# Mutating a nanobody against a Paenibacillus HPr protein

The target is an HPr family phosphocarrier protein from Paenibacillus.

Target sequence: MEKQFTIKNPQGIHARPAGAIMKKATEYANAQIMLEFNGRKVSAKSITGVLTLGMKAGDIITVSAEGDQAAEAIDAVGAVLETVLD

Starting nanobody, numbered sequentially along the chain: QVQLVESGGGLVQAGGTLKLSCAASGSISSLDEMAWYRQAPGKQRELVASITFDGITYYADSVKGRFTISKDNAENTLYLRMNSLKPEDTAVYYCKAIRVRGPGLYDYWGQGTQVTVSS

Co-folded model of the target and the binder:
Amino acid sequence: MEKQFTIKNPQGIHARPAGAIMKKATEYANAQIMLEFNGRKVSAKSITGVLTLGMKAGDIITVSAEGDQAAEAIDAVGAVLETVLD
Amino acid sequence: QVQLVESGGGLVQAGGTLKLSCAASGSISSLDEMAWYRQAPGKQRELVASITFDGITYYADSVKGRFTISKDNAENTLYLRMNSLKPEDTAVYYCKAIRVRGPGLYDYWGQGTQVTVSS
């Protein structure tokens, strides 16, 4: 199960937004939540992994999940990706 | 405040194995993530591997299948087991810890340990 989301943060996903993504993703303890961009796929639960994607404003990110509450997890993490945090 | 001290570096021949340790001054179970980085002479510091508080790992492509990150919460120690070492793995290896508190993200770094792989 997967959906696409667009990065809204004007400065992209740096350390603070990456932390917010991780904190939201960890609310879904029994879901494996992945972010995919440019052929690279990382766990949304890893700040370091998320930062390696180099996501910038306007980039389209695929959020996928497996496990408990996968659909809800995708929507929740996707909403954070589309939130302007700084 | 978290203090990190790396050990276990040294000189090893290509194909060899090393195990790095990073001792933390406090409980690592309260840290959101820990990682190993490395910096070769004249190059930027680069991520090697990371592990979250609940055990999710990430590896740089250059080390996948050869390196293993792990941690021991009882010993407050992060590890990097390095197999099949290559000369291009020569670098200073740094331990990093991340703590997220509210909107704040705090990084802690060790001083580094030298790994030298001879051909």

All structures here are computed, and each verdict on binding is a prediction, not a measurement.

## Val100Tyr and Pro103Lys

We begin in the nanobody's CDR3, where Val100 rests against target Met22 and Lys23, and Pro103 grazes target Arg16. With Val100Tyr and Pro103Lys, predicted binding is essentially unchanged, so the starting design remains the incumbent, our best so far. The tyrosine adds contact with target Gly19, while the lysine puts a positive charge near Arg16. A gain and a cost may be cancelling.

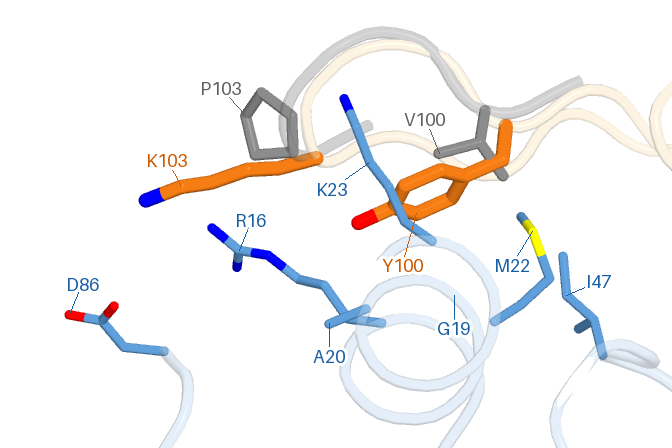
Val100Tyr and Pro103Lys near target Arg16, Gly19, Met22 and Lys23, with old side chains gray, new ones orange and target residues blue. Dashes in these pictures mark polar contacts in a single prediction; a bond that most other predictions lack is treated as absent in the text.

## Ser50Arg

Ser50, in CDR2, sits against target Thr48. The arginine mutant is predicted to bind far worse. It has no reliable placement on the target, probably because a long, charged side chain cannot fit where serine does.

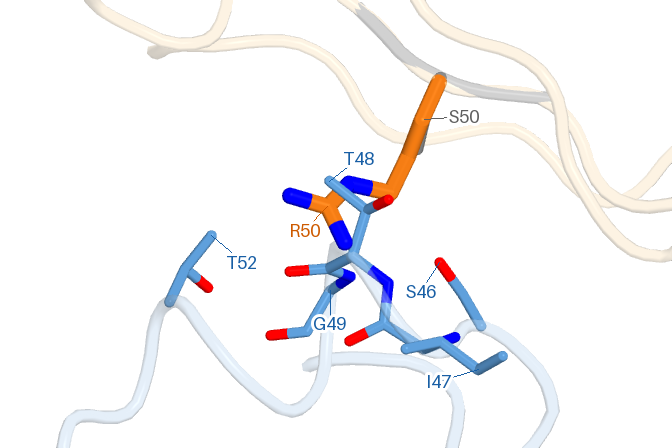
Ser50Arg, overlaid on the incumbent's pose, near target Thr48.

## Ile56Asp and Gly102Asp

Ile56 in CDR2 leans on target Lys45, while Gly102 in CDR3 has no lasting contact. Making both aspartate is expected to hurt. Asp56 hydrogen-bonds to target Ser43 but leaves Lys45, and Asp102 finds no partner. Lost nonpolar packing may be the cost, though either mutation could be responsible.

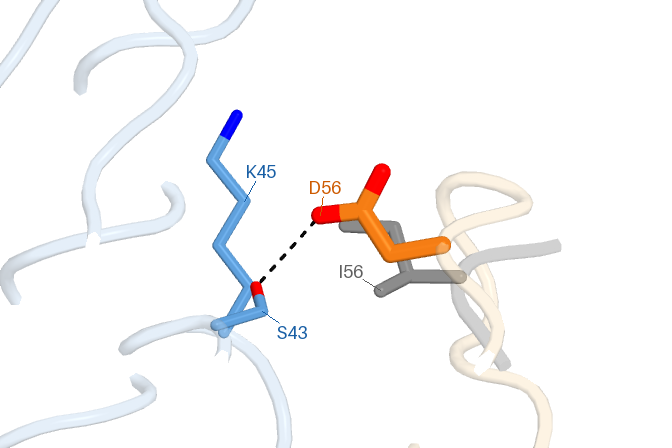
Ile56Asp with target Ser43 and Lys45.

## Thr52Gln

The nanobody's Thr52, in CDR2, nestles against Ser46 in a target loop. Glutamine here is predicted to impair binding severely. No dependable complex emerges, suggesting too little room for the longer side chain.

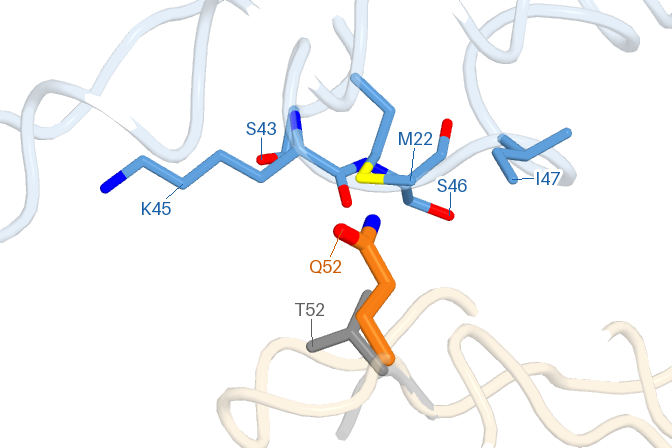
Thr52Gln, overlaid on the incumbent's pose, near target Lys45 and Ser46.

## Thr52His

Now histidine replaces the same threonine beside target Ser46. Predicted binding is sharply reduced. The pose is again uncertain, and a ring may be just as hard to accommodate.

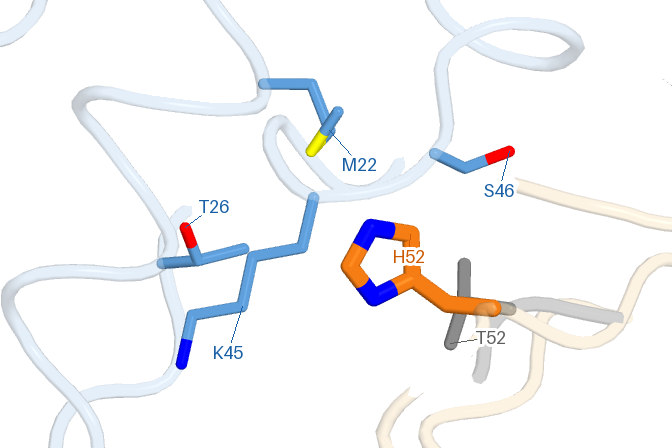
Thr52His near target Lys45 and Ser46.

## Thr52Ser and Val100Thr

This mutant trims Thr52, beside target Ser46, to serine, and turns Val100, against target Met22 and Lys23, into threonine. It is predicted to bind worse. Without a trustworthy pose, we can only suspect that losing a methyl group at either site weakens packing.

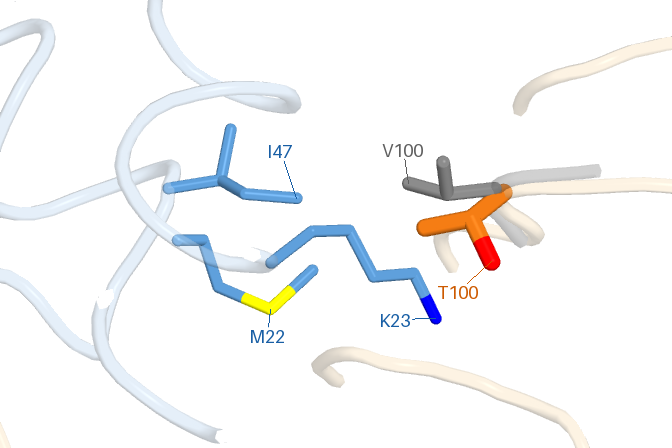
Val100Thr, overlaid on the incumbent's pose, near target Met22 and Lys23.

## Ser50Arg and Leu105Phe

Here arginine replaces Ser50, next to target Thr48, and phenylalanine replaces CDR3's Leu105, which touches target Ala15 and Ile47. The pair is expected to hurt badly. No convincing pose is found, but Ser50Arg does that alone, so we learn little about phenylalanine.

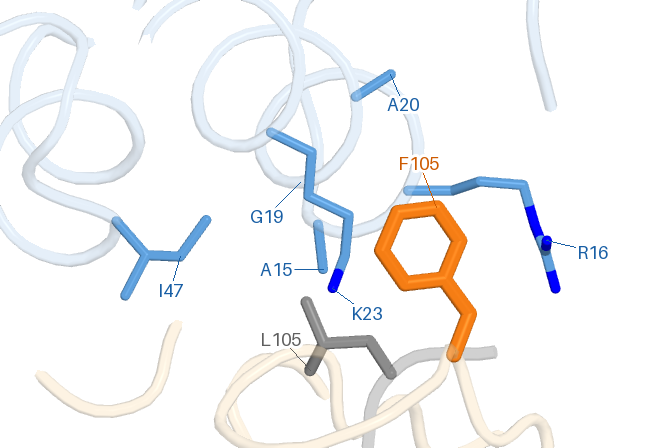
Leu105Phe near target Ala15 and Ile47.

## Glu33Thr

Glu33, in CDR1, packs against and hydrogen-bonds to target Ser46 and Thr48, and also bonds to the backbone of target Ile47 and Thr48. With threonine, predicted binding is greatly reduced. The complex becomes uncertain. A carboxylate can accept several hydrogen bonds at once, and a short, neutral side chain presumably cannot stand in.

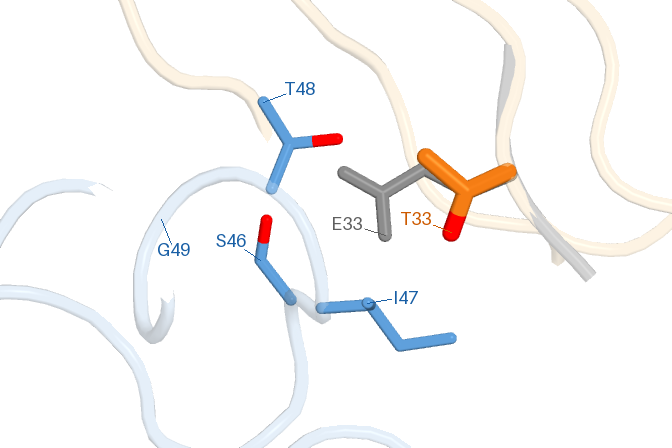
Glu33Thr, overlaid on the incumbent's pose, near target Ser46, Ile47 and Thr48.

## Glu33Pro and Tyr58Phe

Proline now replaces Glu33 at that network, and phenylalanine replaces CDR2's Tyr58, which hydrogen-bonds to target Arg40 and lies against target Val42 and Thr52. This mutant is predicted to bind much worse. It has no settled pose. Losing the carboxylate could suffice, leaving the effect of Tyr58Phe unknown.

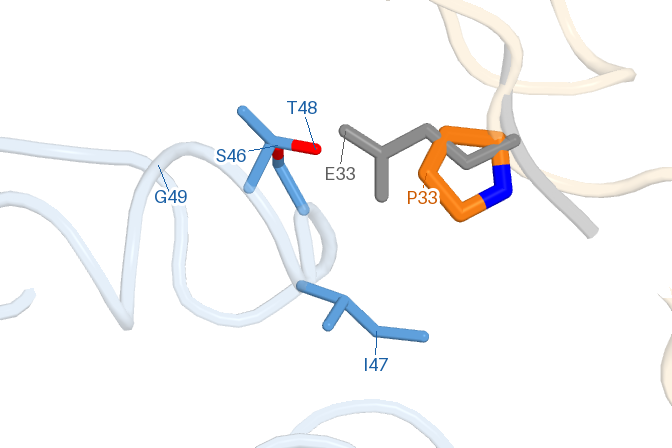
Glu33Pro, overlaid on the incumbent's pose, near target Ser46, Ile47 and Thr48.

## Asp32Glu

Asp32, in CDR1, touches target Met22 and forms a salt bridge with target Lys23. Lengthening it to glutamate leaves predicted binding about the same, and the incumbent stays. Glu32 keeps the Met22 contact without the salt bridge, so that charge pair probably contributes little.

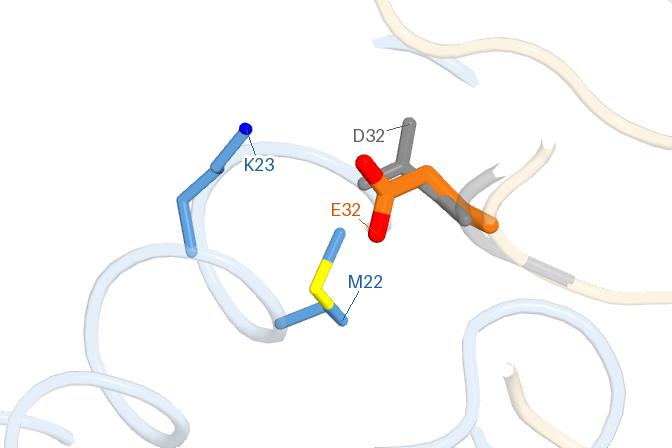
Asp32Glu with target Met22 and Lys23.

## Tyr58Leu

We return to Tyr58, with its bond to target Arg40 and its packing on target Val42 and Thr52. Leucine is predicted to improve binding, and this mutant becomes the incumbent. Leu58 gives up those contacts and settles against target Thr48. A smaller nonpolar side chain may fit this surface more comfortably.

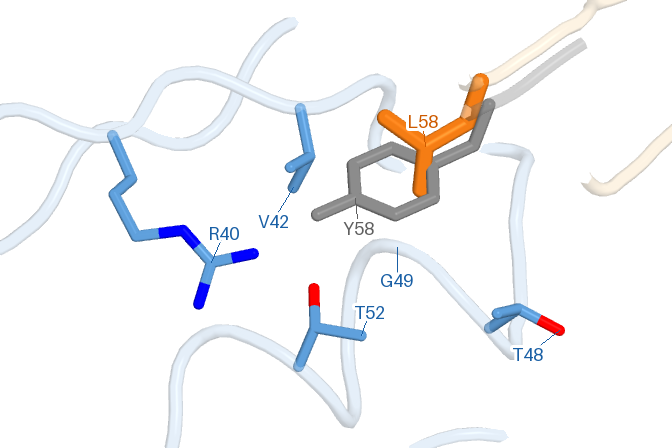
Tyr58Leu with target Arg40, Val42, Thr48 and Thr52.

## Asp32Asn and Tyr106Thr

Next, Asp32, the partner of target Met22 and Lys23, becomes asparagine, and Tyr106, a CDR3 residue without steady contact, becomes threonine. Predicted binding is improved, and both mutations carry forward. Asn32 only brushes target Met22 and Ile47, and Thr106 stays off the interface. Elsewhere, Ile56 gains contact with target Ser43, and the Gly102 backbone hydrogen-bonds to target Lys23. The loops may have resettled, but we cannot credit either mutation alone.

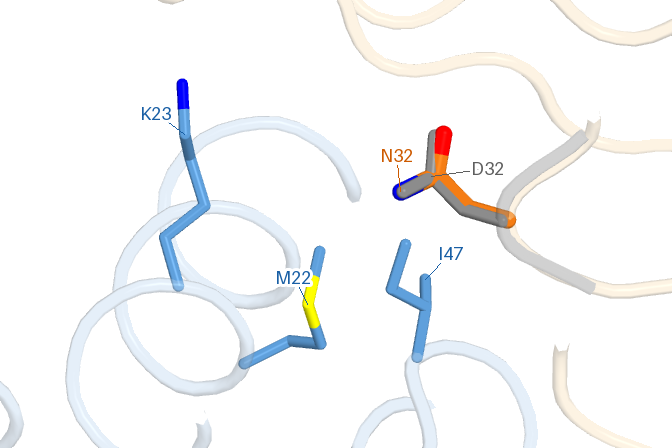
Asp32Asn with target Met22, Lys23 and Ile47.

## Glu33Arg

Glu33 still bonds to target Ser46, Ile47 and Thr48. Swapping in arginine is predicted to impair binding drastically. No reliable pose remains, plausibly because arginine donates hydrogen bonds where this site needs an acceptor.

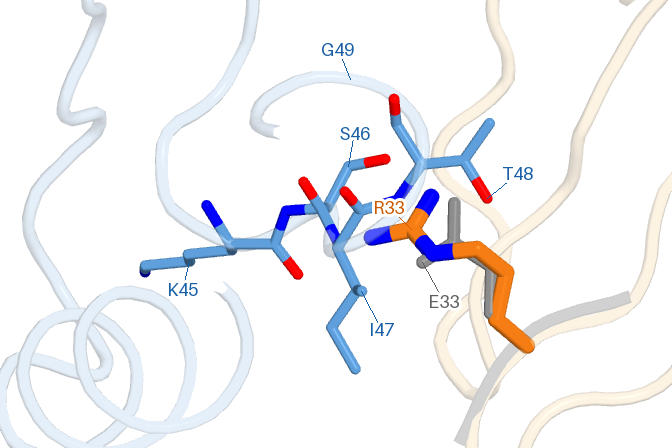
Glu33Arg, overlaid on the incumbent's pose, near target Ser46, Ile47 and Thr48.

## Glu33His and Leu105Pro

Histidine takes Glu33's place at that same network, while proline replaces Leu105, against target Ala15 and Ile47. Predicted binding is heavily reduced. The placement is uncertain, as with every replacement of Glu33, so any additional harm from proline is hidden.

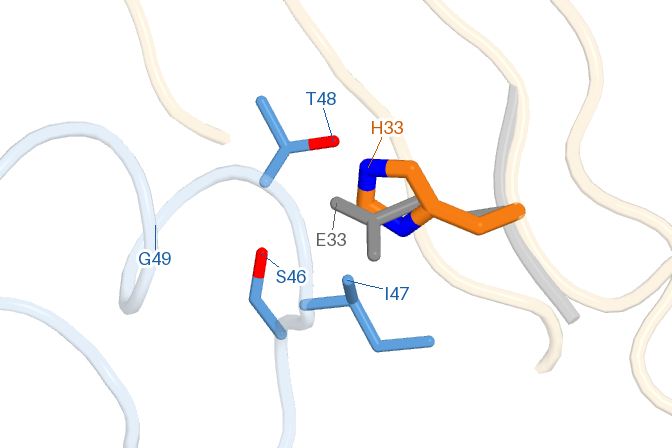
Glu33His, overlaid on the incumbent's pose, near target Ser46, Ile47 and Thr48.

## Leu58Gln

In the current incumbent, Leu58 lightly touches target Val42, Gly49 and Thr52. Glutamine is expected to hurt. It skims target Val42, Ser46, Thr48 and Gly49 without hydrogen bonding, so its amide may lose water and get little in return.

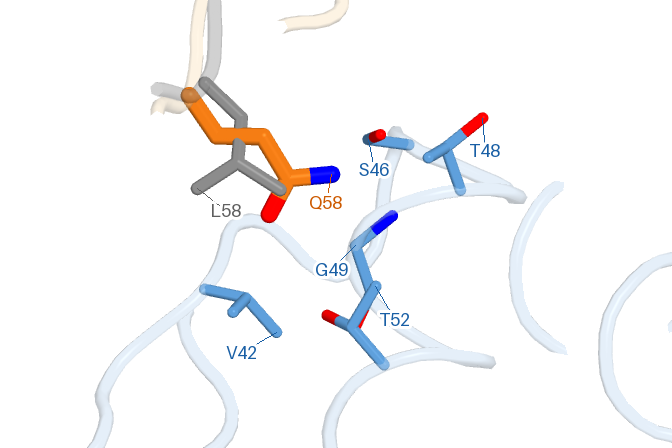
Leu58Gln with target Val42, Ser46, Thr48 and Gly49.

## Arg99Leu and Gly104Asp

Neither Arg99 nor Gly104, both in CDR3, holds a steady contact with the target. With leucine and aspartate respectively, the mutant is predicted to bind better and becomes the incumbent. Neither new residue engages the target, although Leu105 gains target Gly19 and Ile56 loses target Ser43. Direct contacts do not explain the result; a change in loop shape or overall charge might.

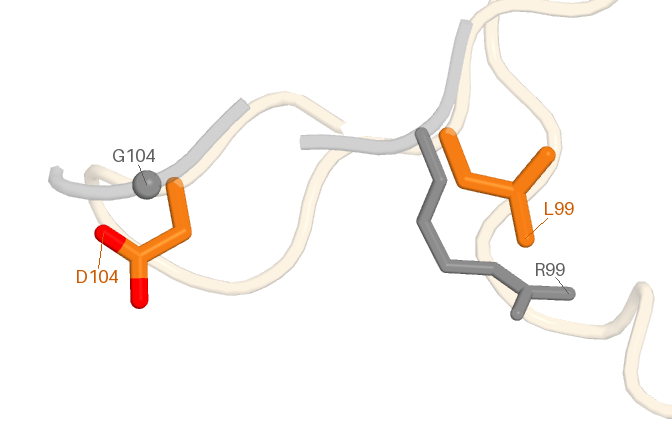
Arg99Leu and Gly104Asp, with no target residue close enough to draw.

## Asn32Tyr

Asn32 makes only glancing contact with target Met22 and Ile47. Tyrosine is expected to help, and we keep it. Tyr32 packs against both and hydrogen-bonds to the backbone of target Lys45, while Leu58 now rests on target Val42. The ring likely covers nonpolar surface that the smaller residues leave open, with its hydroxyl supplying a polar anchor.

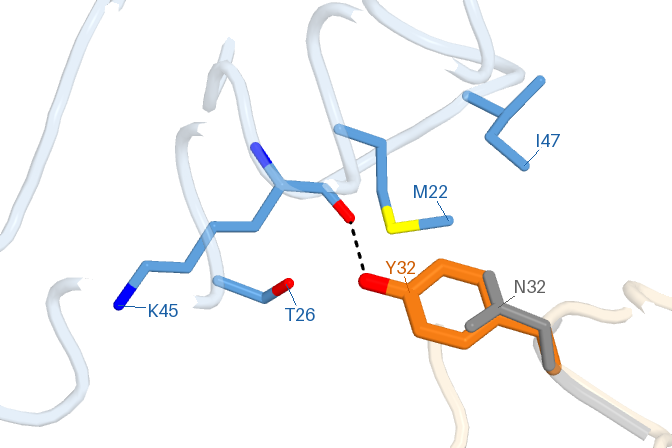
Asn32Tyr with target Met22, Lys45 and Ile47.

## The final design

That mutant is the best overall, carrying Asp32Tyr, Tyr58Leu, Arg99Leu, Gly104Asp and Tyr106Thr. It is predicted to bind far better than the start, with a confidently modelled interface.

Final sequence: QVQLVESGGGLVQAGGTLKLSCAASGSISSLYEMAWYRQAPGKQRELVASITFDGITLYADSVKGRFTISKDNAENTLYLRMNSLKPEDTAVYYCKAILVRGPDLTDYWGQGTQVTVSS

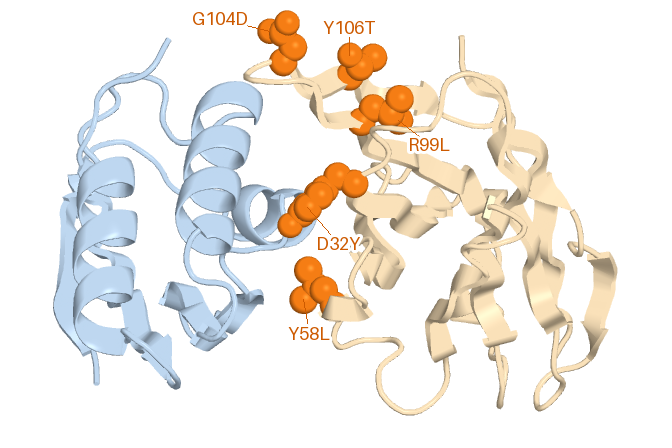
The final complex, with the target pale blue, the nanobody pale orange and side chains that differ from the start as orange spheres.

## What this target wants

Above all, the predictions favor glutamate at nanobody position 33, accepting hydrogen bonds from target Ser46, Ile47 and Thr48. Around it, they favor keeping Ser50 and Thr52 compact, with framework Leu47 also against target Thr48.

Nonpolar packing surrounds this polar centre. Tyrosine is favored at position 32, covering target Met22 and Ile47 and reaching the Lys45 backbone. At position 58, by target Val42, leucine is preferred to tyrosine or glutamine. The nanobody also retains Ile56 on target Lys45, Ile98 on target Ile47, Val100 on target Met22, Leu105 on target Ala15, Gly19 and Ile47, and a backbone bond from Gly102 to target Lys23, though none is tested alone.

The predictions argue against replacing Glu33, enlarging positions 50 or 52, or making position 58 a polar amide. They give little reason to protect the starting bonds to target Lys23 and Arg40 from positions 32 and 58, and they suggest that CDR3 residues off the interface still deserve attention.